# A helical minibinder against an AGD12-like protein

The surface this minibinder covers is a largely hydrophobic patch, bordered by an acidic side chain and several polar loop residues. It belongs to an ADP-ribosylation factor GTPase-activating protein, AGD12-like, from rosids. Every structure and binding effect described here is predicted by computation, and none has been measured.

Target sequence, possibly a single domain: MNNRAMELGRPGSGKRRLKDLLLLKDNRFCADCRAADPKWASANIGVFICLKCCGVHRSLGSHISKVLSVTLDEWNDDEIDAMIEVGGNSSANAIYEAYIPEGYSKPGPDATHEQRSKFIRLEMIK

Starting binder, 63 residues: MFYYAYMRILEAVRNSGGASGAQKARLRHQKRILARYLRYMIANSDGSEREEFERQLRELEAA

Predicted complex (target, then binder):
């Protein structure tokens, strides 16, 4: 008997479902800054985000953005189902980024923390 | 910018009488996403902030 197989097959292994979601083209890039291969998420918004943007989301508080690590946190089925229902980072952004006020722009992958914070706070708070 | 997104979707749903079936399906999907977000905000807020989100959810669901 292979003990590795028992570890991989344990109940509540939403990591397989999340891995499949991250293979979707839409989720291969951070929803906020387009940095490659995001490993974090805002579960209430339904987007995958990079480490740097995750830091800004955390600073907002969990009442605004519920930040989870794809690899380190336990995900319940409702959170995974919500990510699937949103249908990817572009679908979420079509809602939340439909209007970007003059003087604001989405950060790039190399943006400073201040640039990320300015945009993400606008998006999530006002 | 949440309020702008909410208002845009609410108005689009209210004015969707002439929309194609595909456009209506897209709007229903966006309505579900916003309703889920509002329920999260209601559960995690209190006072006048919660009351405002509750009002927004009622209007969205009535549309």
């Amino acid at each position: 008997m292979n003990n590795r197989a028992m570890e991989l097959g344990r109940p509540g292994s939403g990591k397989r479902r999340l891995k499949d979601l991250l293979l979707l083209k839409d989720n291969r890039f951070c929803a906020d800054c387009r940095a490659a291969d995001p490993k974090w998420a805002s579960a209430n918004i339904g987007v995958f985000i990079c480490l740097k943007c995750c830091g800004v989301h955390r600073s907002l508080g969990s009442h605004i953005s519920k930040v989870l690590s794809v690899t380190l946190d336990e995900w319940n089925d409702d959170e995974i189902d919500a990510m699937i229902e949103v249908g990817g980072n572009s679908s979420a952004n079509a809602i939340y980024e439909a209007y970007i006020p003059e003087g604001y722009s989405k950060p790039g992958p190399d943006a400073t923390h201040e640039q990320r914070s300015k945009f993400i706070r606008l998006e999530m708070i006002k | 910018m949440f309020y702008y997104a909410y208002m845009r979707i609410l108005e689009a749903v209210r004015n969707s009488g002439g929309a194609s079936g595909a456009q209506k399906a897209r709007l229903r999907h966006q309505k579900r996403i916003l309703a889920r977000y509002l329920r999260y905000m209601i559960a995690n807020s209190d006072g006048s902030e919660r009351e405002e989100f509750e009002r927004q959810l009622r209007e969205l669901e009535a549309a």

The binder's N-terminus and first helix lie along target I95, Y96, A98 and Y99, with binder M1 reaching the target's C-terminal segment. The second helix crosses target E85, V86 and I95, then runs toward the target loops carrying N44, I45 and H63.

## 1. I33V

With I33V, the design ranks higher than the start. Both side chains sit in the second helix against target V86 and I95, so the contacts do not explain the gain, though valine may fit the space more comfortably. This mutant becomes the current lead.

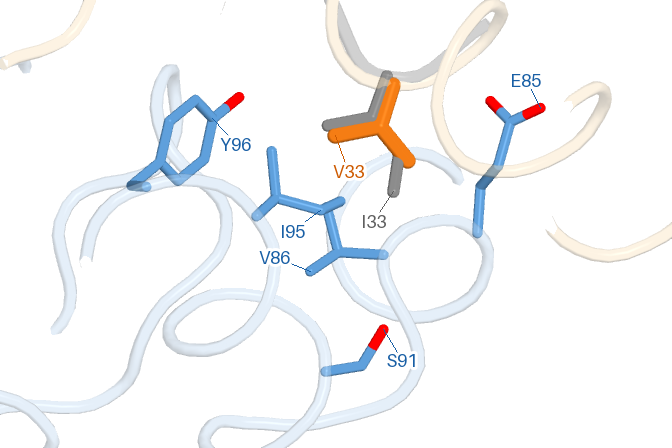
I33V is shown near target V86, I95 and Y96, with the old side chain gray, the new one orange and target residues blue. The close-ups each come from a single predicted structure, whose polar contacts are dashed; only those that persist from model to model count as bonds in the text.

## 2. F2A

F2A sends computed binding sharply down. In the current lead, this N-terminal phenylalanine rests against target Y96; with alanine, the binder cannot be placed reliably. The ring seems to help seat this version of the binder, and it stays.

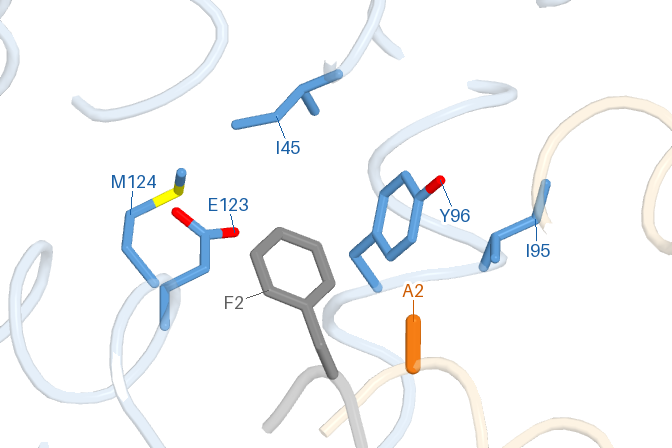
F2A is laid onto the earlier pose, near target I45, Y96 and M124.

## 3. F2Y

The F2Y mutant ranks far lower. Tyrosine keeps the ring that meets target Y96, yet no dependable binding arrangement emerges. The added hydroxyl may be hard to accommodate in these hydrophobic surroundings, and the mutation is dropped.

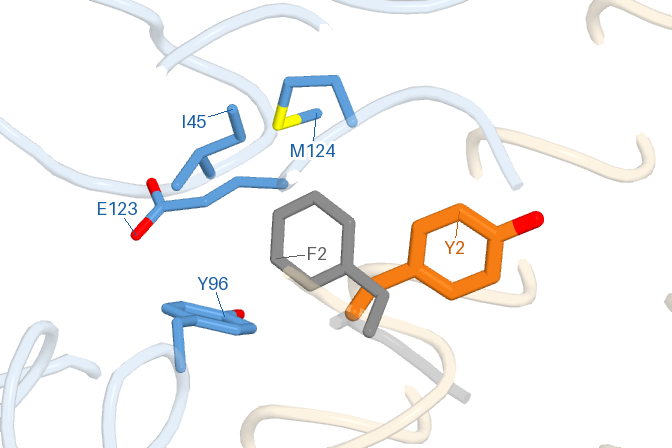
F2Y appears with target I45, Y96, E123 and M124.

## 4. H29F

H29F is expected to reduce affinity. The histidine, in the second helix, touches target E85 and V86 and hydrogen-bonds to their backbone. Phenylalanine keeps both neighbors but cannot form those bonds, which probably accounts for the loss. Binder R8 also leaves target A98. H29 is retained.

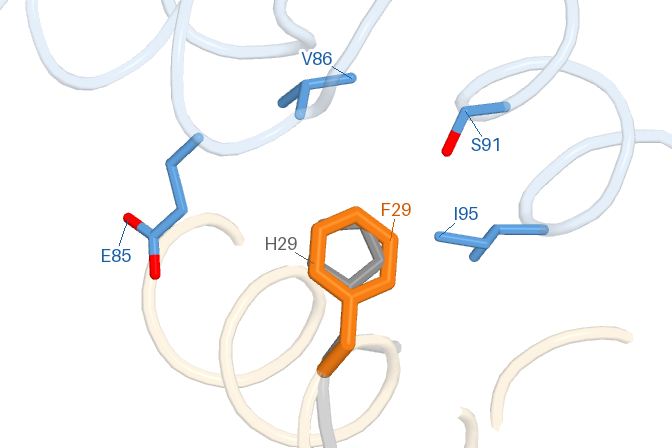
H29F is shown beside target E85, V86, S91 and I95.

## 5. R36S and Y40F

Combining R36S and Y40F gives a design that ranks far lower. In the current lead, R36 lies against target A82 and forms a salt bridge with E85. One turn along, binder Y40 contacts target N44, H63 and K66 and hydrogen-bonds to the S62 backbone. Without the charge and the hydroxyl, placement becomes uncertain. Either loss could be responsible, and neither mutation is kept.

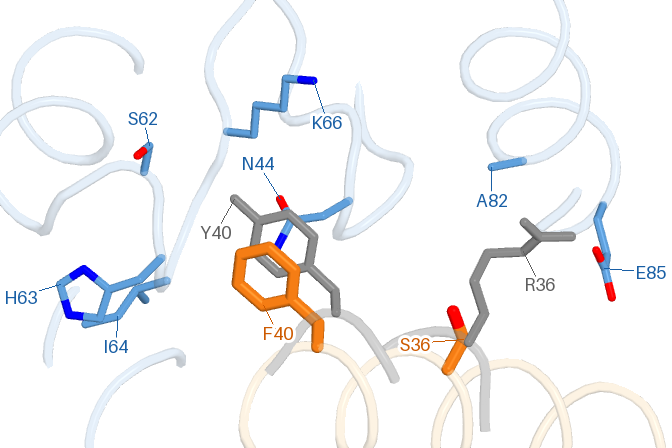
R36S and Y40F appear with target N44, S62, H63, A82 and E85.

## 6. Y37L and M41F

Computed binding goes up with Y37L and M41F. Both original residues only graze the target from the second helix. L37 now sits against target N44, I45 and Y96, while F41 reaches target I64, and binder F2 gains a backbone hydrogen bond with target E123. Closer hydrophobic packing is a plausible cause, although the two contributions cannot be separated. Both mutations go forward.

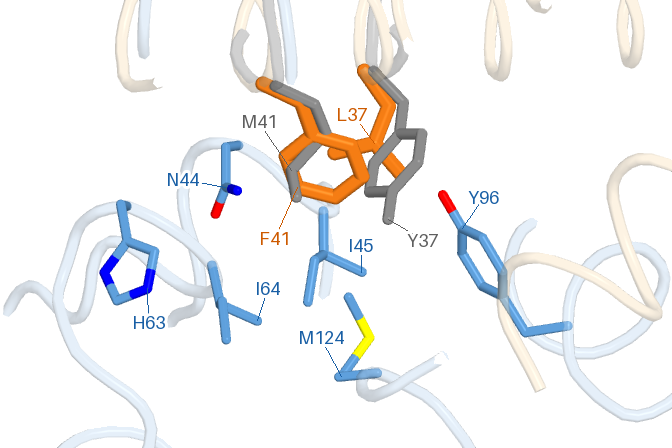
Y37L and M41F are shown among target N44, I45, I64 and Y96.

## 7. R8F

R8F is expected to enhance affinity. This first-helix position touches target A98 before and after, and a nonpolar ring may suit that methyl group better than a flexible, charged arginine. Binder M1 also moves from target E97, I100 and P101 to I125, where it forms a backbone hydrogen bond, and binder Y4 picks up target L122. F8 joins the current lead.

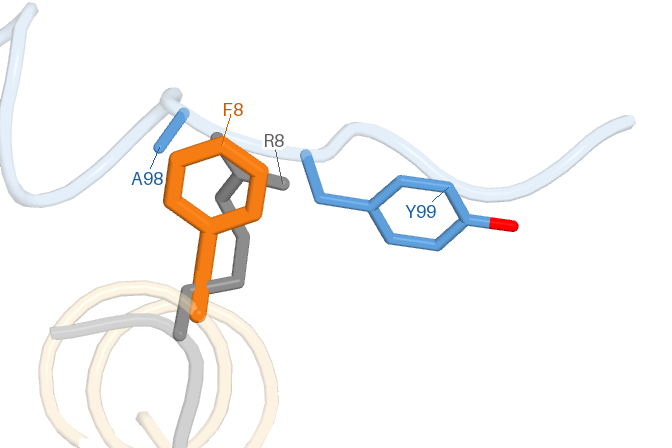
R8F appears beside target A98 and Y99.

## 8. M1I and Y40L

With M1I and Y40L, computed binding falls steeply. Binder residue 1 exchanges target M124 and I125 for L122 and E123, and its backbone hydrogen bond moves from I125 to K126. L40 keeps target N44 but loses H63 and the bond to S62. Poorer coverage of that loop may matter, but so may the rearranged N-terminus. Both mutations are discarded.

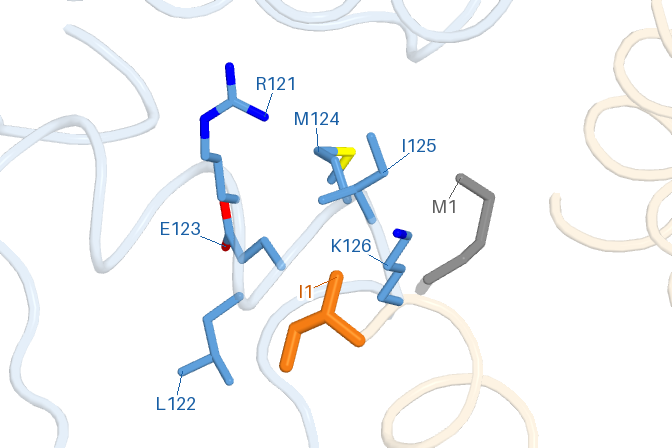
M1I is shown along target R121 to K126, with the old binder laid onto the new pose.

## 9. R36E and Y40F

R36E with Y40F is expected to reduce affinity greatly. No reliable complex emerges, and the current lead stands. Its R36 bonds to the target D78 backbone and pairs with target E85, which a glutamate would probably repel. However, F40 again lacks the hydroxyl for bonding to target S62, so the charge reversal cannot take sole blame.

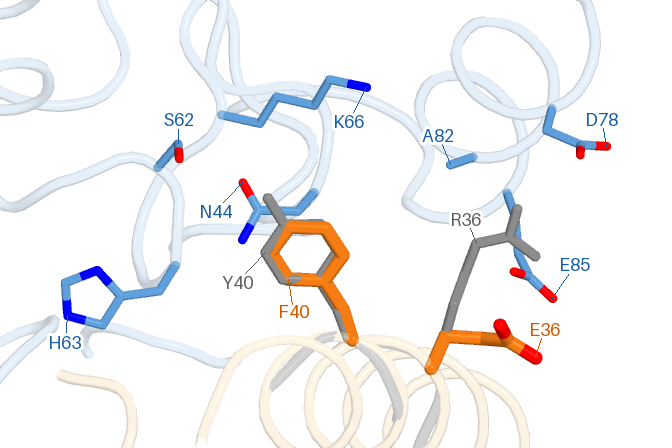
R36E and Y40F are laid onto the earlier pose, near target S62, H63, D78 and E85.

## 10. F2I, R32F and Y40N

The mutant carrying F2I, R32F and Y40N ranks far lower. Its position on the target is unresolved, and it is set aside. Binder F2 now only brushes target E123 to I125, but R32 supplies a salt bridge to target E85, and Y40 a ring against target N44 and H63. Losing those two together could explain the result.

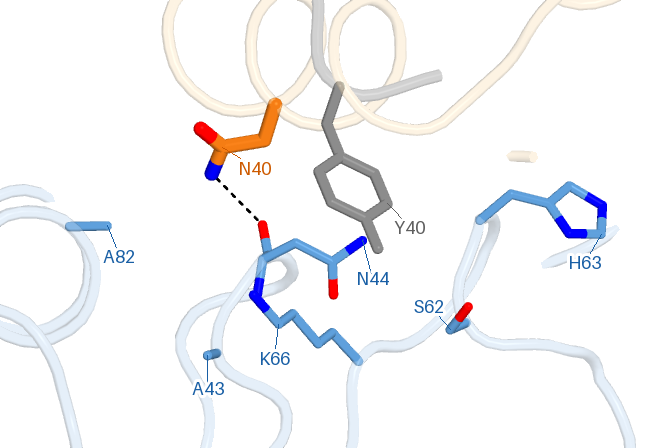
Y40N appears with target N44, S62, H63 and K66.

## 11. L37P

Computed binding goes far down with L37P. Proline retains target I45 but gives up N44 and Y96, and binder H29 loses its bond to target V86. Having no backbone amide hydrogen, proline probably also distorts the second helix where it crosses the site. The current lead is unchanged.

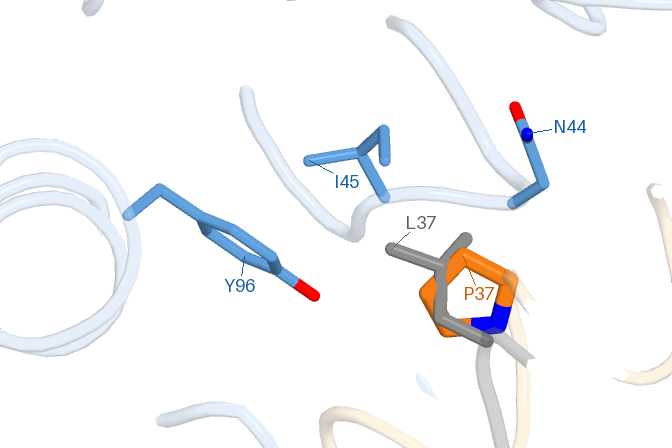
L37P is shown with target N44, I45 and Y96.

## 12. A5P, V33P and R36H

Together, A5P, V33P and R36H rank far lower. P5 scarcely reaches target Y96, P33 trades target I95 for E85, and H36 loses the bonds to target D78 and E85. The binder shifts, and its M1 and H29 lose their hydrogen bonds to the target backbone. A proline in each contacting helix is a likely problem, though the missing arginine may contribute. None is kept.

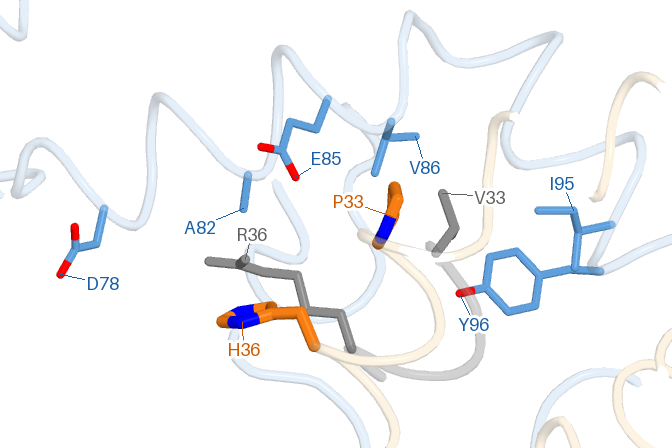
V33P and R36H appear near target D78, A82, E85, V86 and I95.

## 13. A5V

A5V is expected to reduce affinity. Valine adds target I95 to alanine's contact with Y96, but binder Y4 loses target P101 and L122, and binder M1 moves off target I125. The branched side chain may be too bulky where the first helix approaches the surface. Alanine stays.

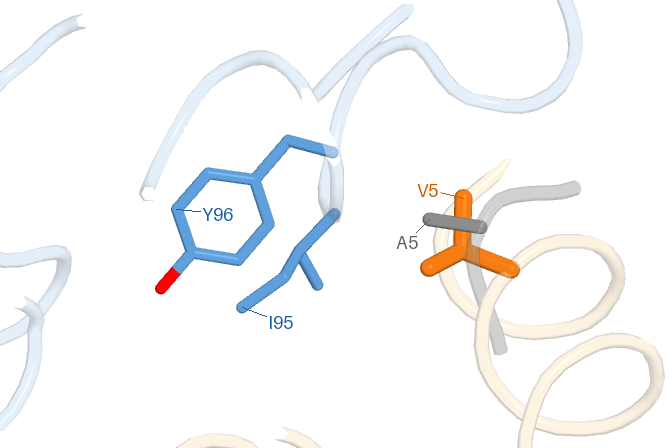
A5V is shown beside target I95 and Y96.

## 14. Y40W

Y40W leaves computed binding about the same. Tryptophan keeps target N44 and H63 and adds K66, but loses the hydrogen bond to S62. That bond thus appears dispensable, at least with a larger ring covering the loop. The current lead keeps tyrosine.

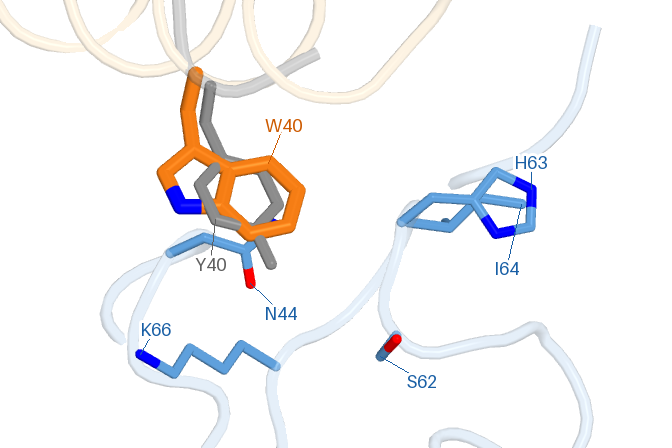
Y40W appears among target N44, S62, H63, I64 and K66.

## 15. Y4M, R32H and V33T

With Y4M, R32H and V33T, the design ranks lower. M4 holds target Y99 but loses P101 and L122. H32 replaces the salt bridge to target E85 with a hydrogen bond, and the more polar T33 keeps target I95 but loses V86. Any of these could be costly, and all are dropped.

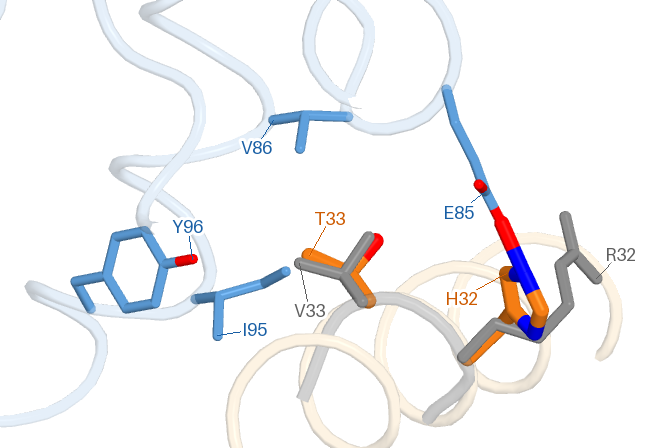
R32H and V33T are shown with target E85, V86, I95 and Y96.

## 16. L34Y

L34Y brings computed binding down. Leucine lies against target I95, whereas tyrosine only skims Y96, and binder M1 loses its backbone bond to target I125. The larger, more polar ring seems a poorer fit on this part of the second helix, so L34 remains.

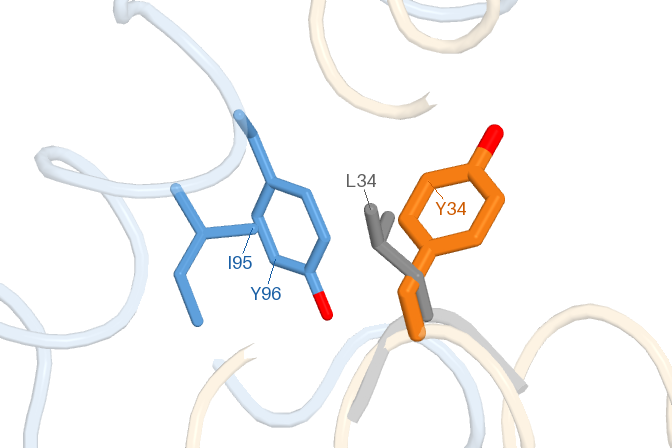
L34Y appears near target I95 and Y96.

## 17. F2A and L37Y

F2A with L37Y is expected to enhance affinity. Where F2 made only glancing contacts, A2 sits against target E123 and forms a backbone hydrogen bond with it. The restored Y37 keeps leucine's partners, adds target I95 and bonds to the target I45 backbone. Both mutations enter the current lead.

Mutant 2 also had A2 and Y37 and fared very badly. This design differs from it only by F8 and F41, so those residues may support the interface enough that the ring at position 2 is no longer needed.

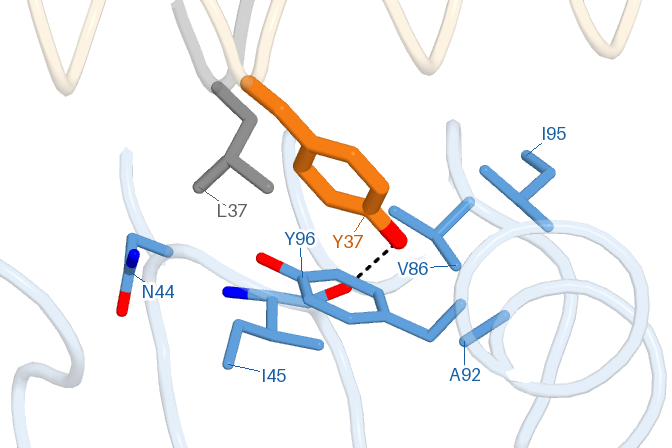
L37Y is shown among target N44, I45, I95 and Y96.

## 18. Y4N, F53G and Q56R

The combination of Y4N, F53G and Q56R ranks higher. N4 preserves the contact with target Y99. In the third helix, position 53 has no consistent target contact either way, while R56 gains a hydrogen bond to the target K126 backbone. Binder M1 shifts its backbone bonding from target M124 to I125 and K126, and binder A2 loses its bond to target E123 but gains contact with Y96. A better hold on the target's C-terminus may explain the gain, though no mutation is isolated. All three are kept.

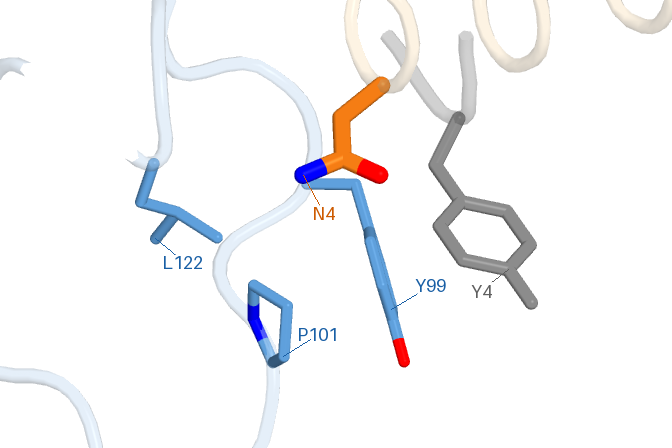
Y4N appears with target Y99, P101 and L122.

## What this target wants from a binder

Mutant 18 is the best design overall, ranking far higher than the start with a confidently predicted interface. It carries F2A, Y4N, R8F, I33V, M41F, F53G and Q56R.

Final sequence: MAYNAYMFILEAVRNSGGASGAQKARLRHQKRVLARYLRYFIANSDGSEREEGERRLRELEAA

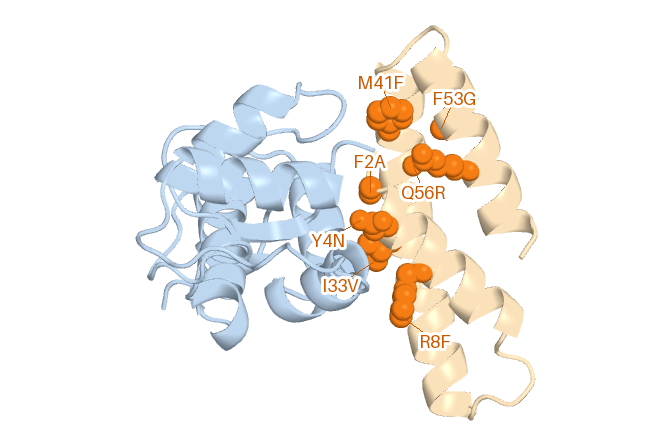
The final complex is shown with the target pale blue, the binder pale orange and side chains that differ from the start as orange spheres.

The predictions favor compact nonpolar side chains over target V86, I95 and Y96: alanine at binder position 5, valine at 33 and leucine at 34. Around these they favor rings, with binder F8 on target A98 and Y99, and tyrosine or tryptophan at 40 against target N44 and H63. Binder Y37 and F41 cover target I45 and I64, though their support comes from paired mutations.

At the polar border, the favored designs keep binder H29 bonded to the backbone of target E85 and V86. They also pair binder R32 and R36 with target E85, although neither arginine is changed alone. The binder's N-terminal backbone and R56 hold the target's C-terminus.

The predictions argue against prolines in the contacting helices, extra bulk at binder positions 5 and 34, and loss of hydrogen bonding at 29. They accept alanine at position 2 only with F8 and F41 in place, so a substitution is best judged within the design that carries it.